The starting design is an antibody Fv modelled against a DUF1801 domain-containing protein from Thalassospira, with both variable domains touching the target. Every structure and outcome here comes from structure prediction, and none has been tested experimentally.

Target sequence: MEVRGWIFELAATDPAIGKITETLKWGEPAWLTPSRSGTTIRADWKSKTAGQIAIYVNCQTDLIDRVRSHFEGILQCEGNRAIILPLDRPLPEGPVKTVLGWALTYHHDKRKR

Starting Fv: VH: QVQLVQSGAEVKKPGASVKVSCKASGYNIDDYAISWVRQAPGQGLEWMGVITDSGNKLYAQKLQGRVTMTTDTSTSTAYMELRSLRSDDTAVYYCARDDELGMDVWGQGTTVTVSS VL: DIQMTQSPSSLSASVGDRVTITCRASEDIIYLLSWYQQKPGKAPKLLIYAIDYLQTGVPSRFSGSGSGTDFTLTISSLQPEDFATYYCQQLLETSTFGQGTKLEIK

A model of the two together, with the target as the first chain:
């Protein structure tokens, strides 16, 4: 719920992101940018029974490396595609929205170079 | 080197089962999904299903109830089992690494022949 | 189920020719469209993902275009090694391949 809300809020405030298409990818919620501004965000809600949810980004991006660099000690990562969000505490809105924003503008930001 | 190596060819009778293995190397199998695709002789590619990096399984409707896809992270190996085999299941079976945008690494294929 | 229809089913061409292959989806697949090359007896090889991004190691004579439901693979100047069968694939929720386009030497 909160993650979905933040994705749409980010899209509403940044014209580079544009429209968000919400769909199911392999039975899991996924958010795409038809403008091709960002990379796909996918969420794993089945981890709720284990006390967590996961946010997945494309493993061929540098996004997880960037999260590790900027949010050491704040956001937990697994492998090269997952951010783990424990449900035993409030989701850290600032850091999570920052990472979602990076994903939603990933290709747009690469083109500015 | 990123590689998927599949088990060898199989000859089966109708009604039997086959289990094809797909061993991954050169990357973390937990970062990608594994899709399974088959190709009957002289035919095109048919998507069979996927086992995702989060552990979800999604099968083509045609195969629902007859197919099981699993992974063993400790051996970096994916498996596809097809049960109640019929002659029209004769095909080459491929595993492929799937990053949600494409299947960028494929196994060499496993020929399964179903004949009486 | 999303249907993927390729045109043509087969095509004869000469080395140096420019070739286009089209793929139509029965529903809007956004940009989740990939192209594969397959030679006899071999596994398919990914050429293009997300409509127009070239896979690493694929020659620049291959390109993709399109949007929504209509997509095109172009080979700008055919080489001898390009004679193969080509498949499009949609990757929205489940996956579906086109029926294939066989490219033969004229």
């Amino acid at each position: 719920m909160e993650v979905r809300g933040w994705i749409f809020e980010l899209a509403a405030t940044d014209p580079a992101i544009g429209k968000i298409t919400e769909t199911l990818k392999w039975g899991e919620p996924a958010w795409l940018t038809p403008s091709r501004s960002g990379t796909t965000i996918r969420a794993d809600w089945k981890s709720k029974t284990a006390g967590q949810i996961a946010i997945y980004v494309n493993c061929q991006t540098d996004l997880i490396d960037r999260v590790r660099s900027h949010f050491e000690g704040i956001l937990q990562c697994e492998g090269n595609r997952a951010i783990i969000l424990p449900l035993d505490r409030p989701l850290p809105e600032g850091p999570v929205k920052t990472v979602l924003g990076w994903a939603l503008t990933y290709h747009h930001d690469k083109r500015k170079r | 080197q990123v590689q998927l190596v599949q088990s060898g060819a199989e000859v089966k009778k109708p009604g039997a089962s086959v289990k094809v293995s797909c061993k991954a190397s050169g990357y973390n199998i937990d970062d990608y999904a594994i899709s399974w695709v088959r190709q009957a002789p002289g035919q095109g590619l048919e998507w069979m299903g996927v086992i995702t990096d989060s552990g979800n399984k999604l099968y083509a409707q045609k195969l629902q109830g007859r197919v099981t896809m699993t992974t063993d992270t400790s051996t970096s190996t994916a498996y596809m089992e097809l049960r109640s085999l019929r002659s029209d299941d004769t095909a080459v079976y491929y595993c492929a690494r799937d990053d949600e945008l494409g299947m960028d690494v494929w196994g060499q294929g496993t020929t399964v022949t179903v004949s009486s | 189920d999303i249907q993927m229809t390729q045109s043509p089913s087969s095509l004869s061409a000469s080395v140096g020719d420019r070739v286009t292959i089209t793929c139509r989806a029965s529903e809007d697949i956004i940009y989740l469209l990939s192209w594969y090359q397959q030679k006899p007896g071999k596994a398919p090889k990914l050429l293009i993902y997300a409509i127009d991004y070239l896979q690493t190691g694929v020659p620049s004579r291959f390109s993709g275009s399109g949007s929504g439901t209509d997509f095109t693979l172009t080979i700008s100047s055919l080489q001898p090694e390009d004679f193969a069968t080509y498949y499009c694939q949609q990757l929205l929720e489940t996956s579906t391949f086109g029926q294939g386009t066989k490219l033969e030497i004229k």

Numbering is sequential along each chain. H: and L: mark the binder's heavy and light chains, and unprefixed residues belong to the target. The heavy-chain CDRs surround Trp26, pair acidic side chains with Arg42 and Arg81, and hydrogen-bond to Glu28 and Gln60. The light chain covers the Thr23–Lys25 strand and reaches Leu32, Pro34 and Arg36. Each mutant is made from, and compared with, the best design so far, the incumbent.

H:p.Thr52Ala, in CDR-H2, ranks far better. Both side chains rest against Trp26, but with alanine L:Glu93 gains a backbone hydrogen bond to that residue, while H:Asn56 loses its bond to Glu28. The smaller side chain may let the tryptophan loop settle more closely. This mutant becomes the incumbent.

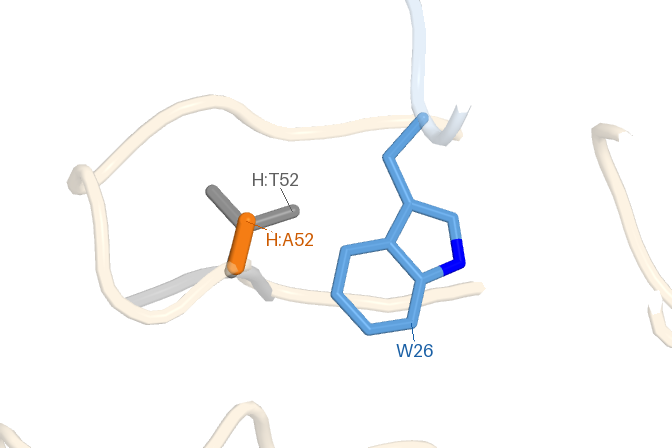
H:p.Thr52Ala beside Trp26, with the old side chain gray, the new one orange and target residues blue. The close-ups each come from a single predicted structure, whose polar contacts are dashed; the text goes by what most predictions agree on, which may be fewer bonds.

With H:p.Ala33Gln and H:p.Ser54Asp, predicted affinity falls sharply. H:Ala33 lies against Trp26, and H:Ser54 hydrogen-bonds to Glu28 beside Tyr56. The mutant cannot be placed reliably, so its contacts are unknown. Glutamine could crowd the tryptophan and aspartate could repel Glu28, but the effects cannot be separated.

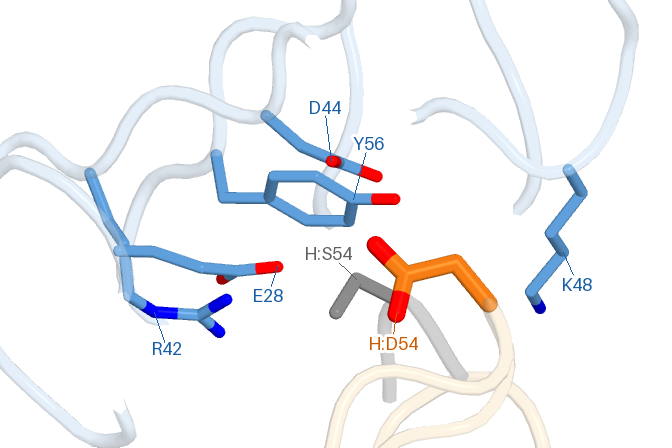
H:p.Ser54Asp laid onto the earlier pose, with Glu28, Arg42, Asp44 and Tyr56.

The CDR-H1 pair H:p.Asp30Tyr and H:p.Asp31Met ranks worse. H:Asp30 only grazes Arg81, and tyrosine finds no lasting partner. H:Met31 still touches Asn80 and bonds to Arg81 through its backbone, but cannot make the aspartate's hydrogen bond to the Asn80 backbone. Losing that bond, and negative charge near an arginine, plausibly explains the decline.

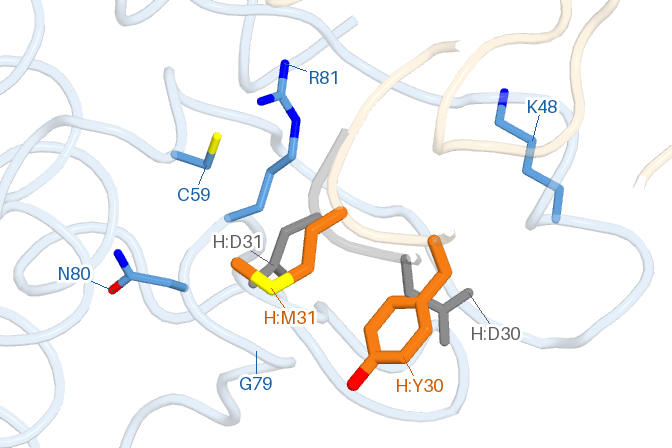
H:p.Asp30Tyr and H:p.Asp31Met near Gly79, Asn80 and Arg81.

Together, H:p.Ile29Phe and L:p.Tyr53Asp are predicted to stabilize the complex. In CDR-L2, a tyrosine that hardly reaches Arg36 gives way to an aspartate that forms a salt bridge with it. H:Asp99 also gains a hydrogen bond to Asn58. Neither residue at H:29 holds a target contact, so the salt bridge is the likelier cause, although an indirect effect on CDR-H1 remains possible. Both changes are carried forward.

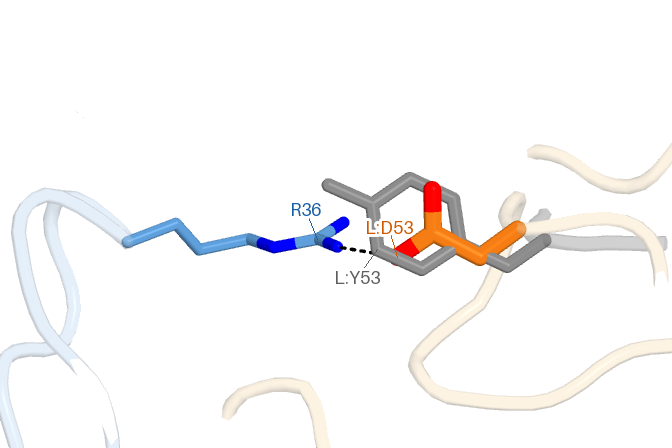
L:p.Tyr53Asp next to Arg36.

Predicted affinity falls with H:p.Leu101Phe and L:p.Leu32Asn. In CDR-H3, H:101 trades a marginal contact with Asn58 for one with Thr40. In CDR-L1, asparagine nearly loses the hydrophobic contact that L:Leu32 makes with the target's own Leu32. The pose shifts, and either the bulkier ring or the polar replacement could be responsible.

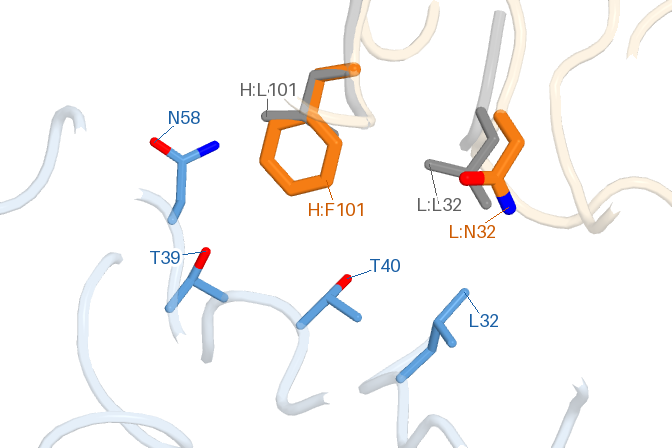
H:p.Leu101Phe and L:p.Leu32Asn with the target's Leu32, Thr40 and Asn58.

H:p.Val50Trp, in CDR-H2, is predicted to destabilize the complex greatly. Like valine, the new ring touches Trp26, but H:Asp53 loses its salt bridges to Arg42 and Arg81, and gains elsewhere do not compensate. The site appears too tight for a large side chain, which probably displaces the neighbouring loop.

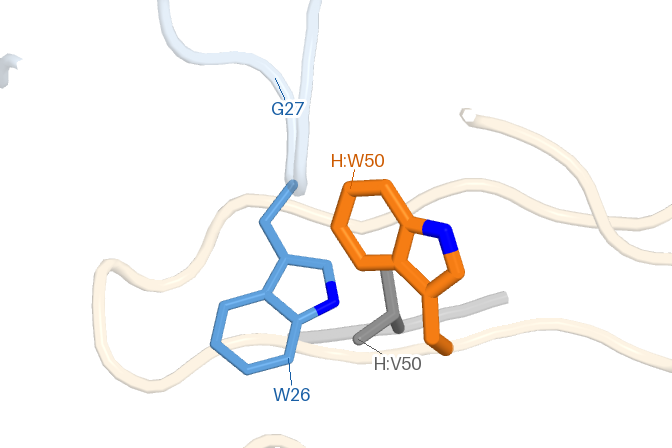
H:p.Val50Trp beside Trp26 and Gly27.

L:p.Asp52Ser leaves the ranking about level. The aspartate's salt bridge to Arg36 disappears, and serine makes no consistent contact. L:Asp53 may supply enough countercharge by itself. The incumbent stays, as it does after any tie.

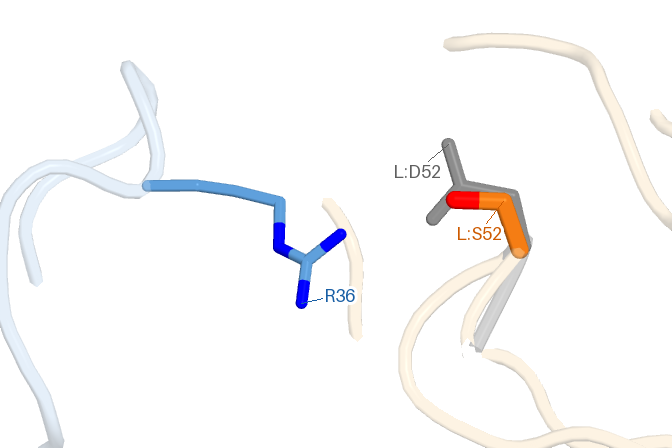
L:p.Asp52Ser near Arg36.

The mutant with H:p.Val50Arg and H:p.Ser54Thr ranks far worse. In place of the contacts with Trp26, Glu28 and Tyr56, both new residues hydrogen-bond to Gln60, because the Fv sits in a different pose. Those bonds thus accompany the loss of the original fit. Crowding at H:50 would agree with the tryptophan result, but threonine may contribute too.

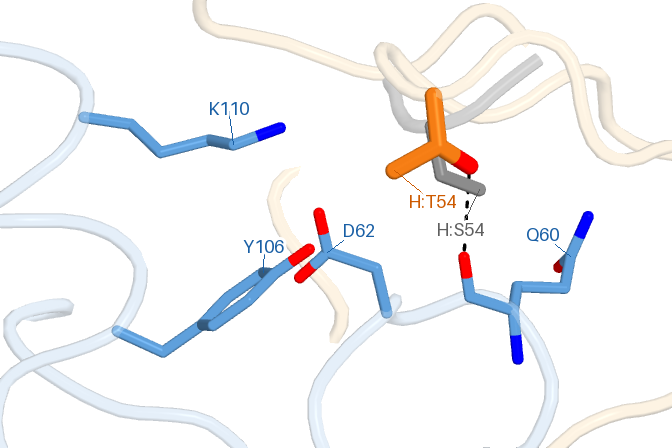
H:p.Ser54Thr with the old binder laid onto the new pose, showing Gln60, Asp62, Tyr106 and Lys110.

Predicted affinity rises with H:p.Asp99Asn and L:p.Leu91Ser, one in each CDR3. H:Asn99 keeps the backbone bond to Asn58 and the hydrogen bond to Gln60, giving up the other bond to Asn58 while lying closer against Gln60. L:91 bonds to Lys25 through its backbone either way. H:Tyr32 and H:Asp104 gain bonds to Gln60, and the Arg81 salt bridge passes from H:Asp53 to H:Asp31. A neutral amide may suit the polar network around Gln60, though it is not tested alone. Both changes join the incumbent.

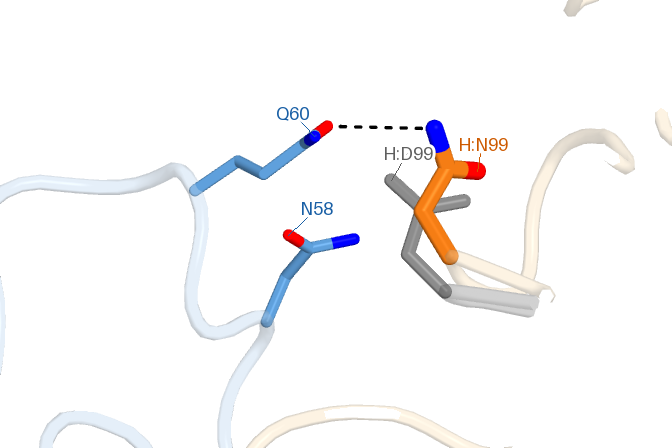
H:p.Asp99Asn with Asn58 and Gln60.

L:p.Ser91Leu with L:p.Glu93Gln ranks about the same. The restored leucine keeps the backbone bond to Lys25. Glutamine loses the bond to the Leu24 backbone but retains those to Thr23 and Trp26. Unless the changes offset each other, neither serine at L:91 nor charge at L:93 matters much.

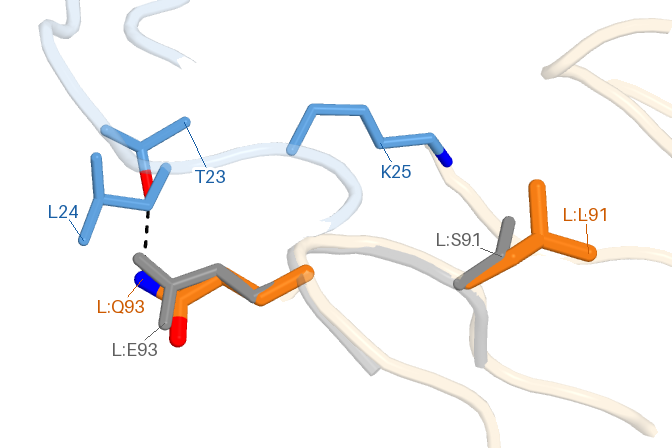
L:p.Ser91Leu and L:p.Glu93Gln along Thr23, Leu24 and Lys25.

Predicted affinity holds steady with H:p.Asn56Gln, in CDR-H2. The longer amide still touches Glu28 but no longer bonds to the Trp26 backbone, which suggests that this bond is dispensable.

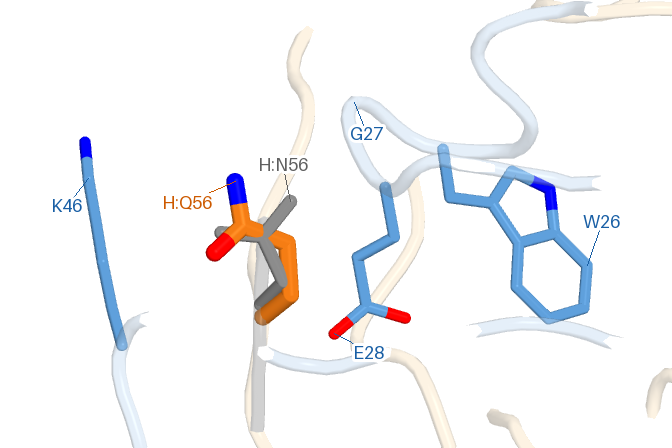
H:p.Asn56Gln near Trp26, Gly27, Glu28 and Lys46.

Combining H:p.Ala33Gly and L:p.Glu93Ile is predicted to destabilize the complex. Glycine lacks the methyl group that meets Trp26. Isoleucine only brushes Thr23, Leu24 and Trp26, where glutamate makes hydrogen bonds, and the contacts around Arg81 rearrange. Both changes loosen the hold on the same stretch of target, so either could account for the loss.

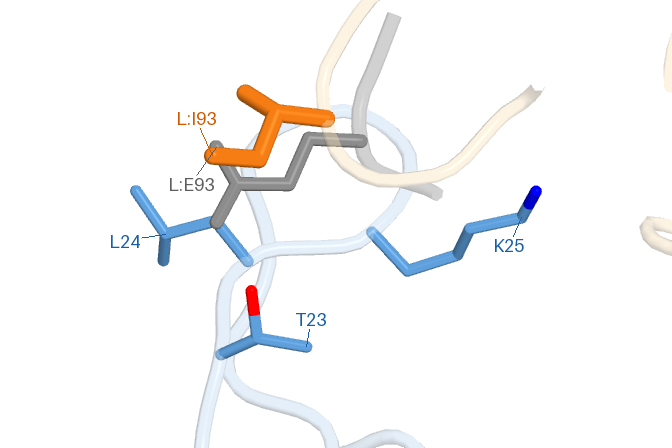
L:p.Glu93Ile beside Thr23, Leu24 and Lys25.

H:p.Asp98Leu and L:p.Leu32Met together make little difference to the ranking. Leucine touches Trp26 as aspartate does, and methionine preserves the contact with the target's Leu32. Neighbouring CDR-H3 residues exchange some bonds, with H:Glu100 gaining Thr40 and losing Lys25. Both positions seem to accept another side chain that covers the same surface.

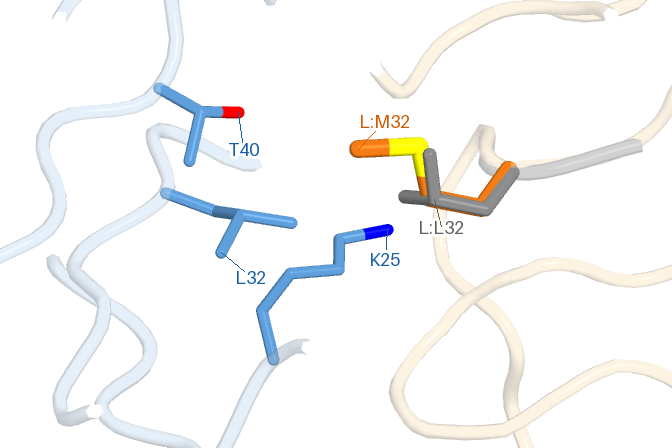
L:p.Leu32Met with the target's Lys25, Leu32 and Thr40.

L:p.Tyr31Phe with L:p.Glu93Gln ranks level with the incumbent. Phenylalanine keeps the tyrosine's contact with Arg36 and also meets Leu32 and Pro34, while glutamine again holds Thr23 and Trp26. The hydroxyl at L:31 appears unnecessary.

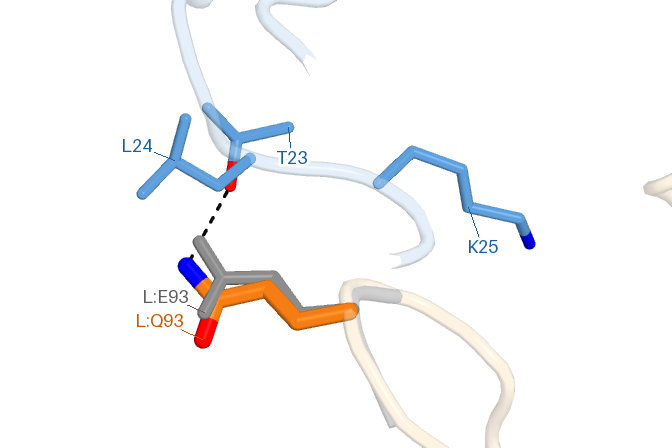
L:p.Glu93Gln against Thr23, Leu24 and Lys25.

L:p.Tyr31Arg and L:p.Asp53Tyr bring a large fall in predicted affinity. L:Arg31 touches Pro34 and Arg36, putting positive charges close together. L:Tyr53 contacts and hydrogen-bonds to Arg36, but the salt bridge is gone. Contacts around Arg81 also shift. Adding positive charge while removing negative charge beside Arg36 is the probable cause, with each change's share unknown.

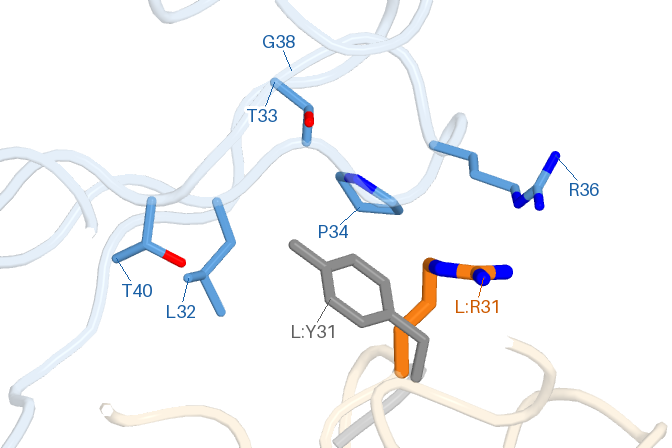
L:p.Tyr31Arg near Leu32, Pro34 and Arg36.

With H:p.Tyr32Phe and L:p.Tyr31Trp, predicted affinity is essentially unchanged. H:Phe32 stays against Cys59 and Gln60 without the hydroxyl's bond to Gln60. L:Trp31 extends from Arg36 to Leu32 and Pro34 and bonds to the Thr33 backbone. Either both sites tolerate other aromatic rings, or a gain balances a loss.

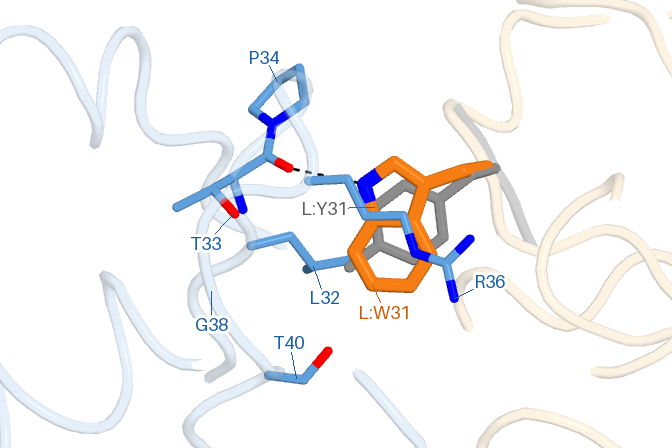
L:p.Tyr31Trp with Leu32, Thr33, Pro34 and Arg36.

H:p.Ser54Leu ranks far worse. Serine's hydrogen bond to Glu28 and contact with Tyr56 vanish, and leucine finds no stable partner. Further away, H:Tyr32 and H:Asp104 lose their bonds to Gln60. This single change suggests that the site needs serine's small size and hydroxyl, consistent with the aspartate and threonine mutants.

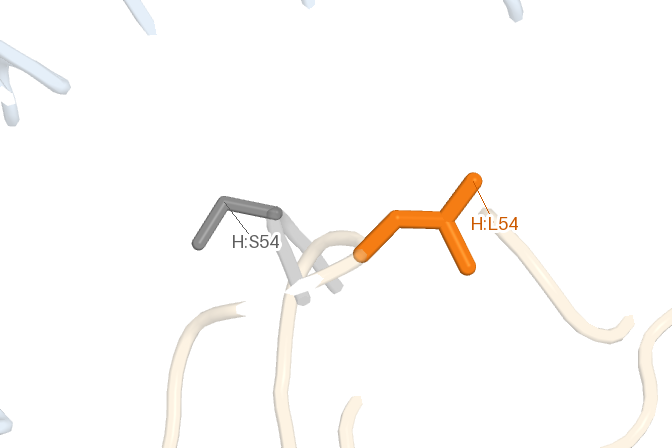
H:p.Ser54Leu with the old binder laid onto the new pose, where no target residue is near enough to draw.

The best design overall carries H:p.Ile29Phe, H:p.Thr52Ala, H:p.Asp99Asn, L:p.Tyr53Asp and L:p.Leu91Ser. It ranks far better than the start, and its interface is predicted with confidence.

Final Fv: VH: QVQLVQSGAEVKKPGASVKVSCKASGYNFDDYAISWVRQAPGQGLEWMGVIADSGNKLYAQKLQGRVTMTTDTSTSTAYMELRSLRSDDTAVYYCARDNELGMDVWGQGTTVTVSS VL: DIQMTQSPSSLSASVGDRVTITCRASEDIIYLLSWYQQKPGKAPKLLIYAIDDLQTGVPSRFSGSGSGTDFTLTISSLQPEDFATYYCQQSLETSTFGQGTKLEIK

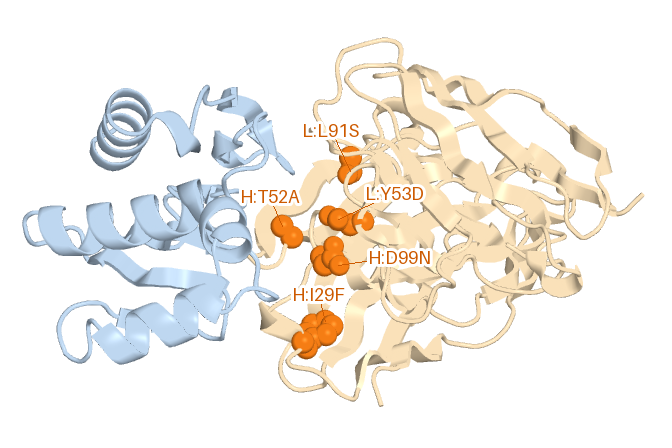
The final complex, with the target pale blue, the binder pale orange and side chains that differ from the start as orange spheres.

Against this target, the predictions favor compact side chains around Trp26 and serine facing Glu28. Single changes give the firmest support, for alanine at H:52, valine at H:50 and serine at H:54. Alanine at H:33 fits the same pattern, though it is varied only in pairs.

They also favor acidic partners for the target's arginines: H:Asp31 at Arg81, H:Asp53 and H:Glu100 at Arg42, and L:Asp53 at Arg36, beside which L:Asp52 is optional. The preferred design has asparagine at H:99 against Gln60, a hydrogen-bonding glutamate at L:93 (glutamine also serves), an aromatic ring at L:31 and a hydrophobic residue at L:32. The changes to avoid are added bulk at H:50 or H:54, positive charge beside Arg36, and hydrophobic replacements for the hydrogen-bonding residues at H:31 and L:93.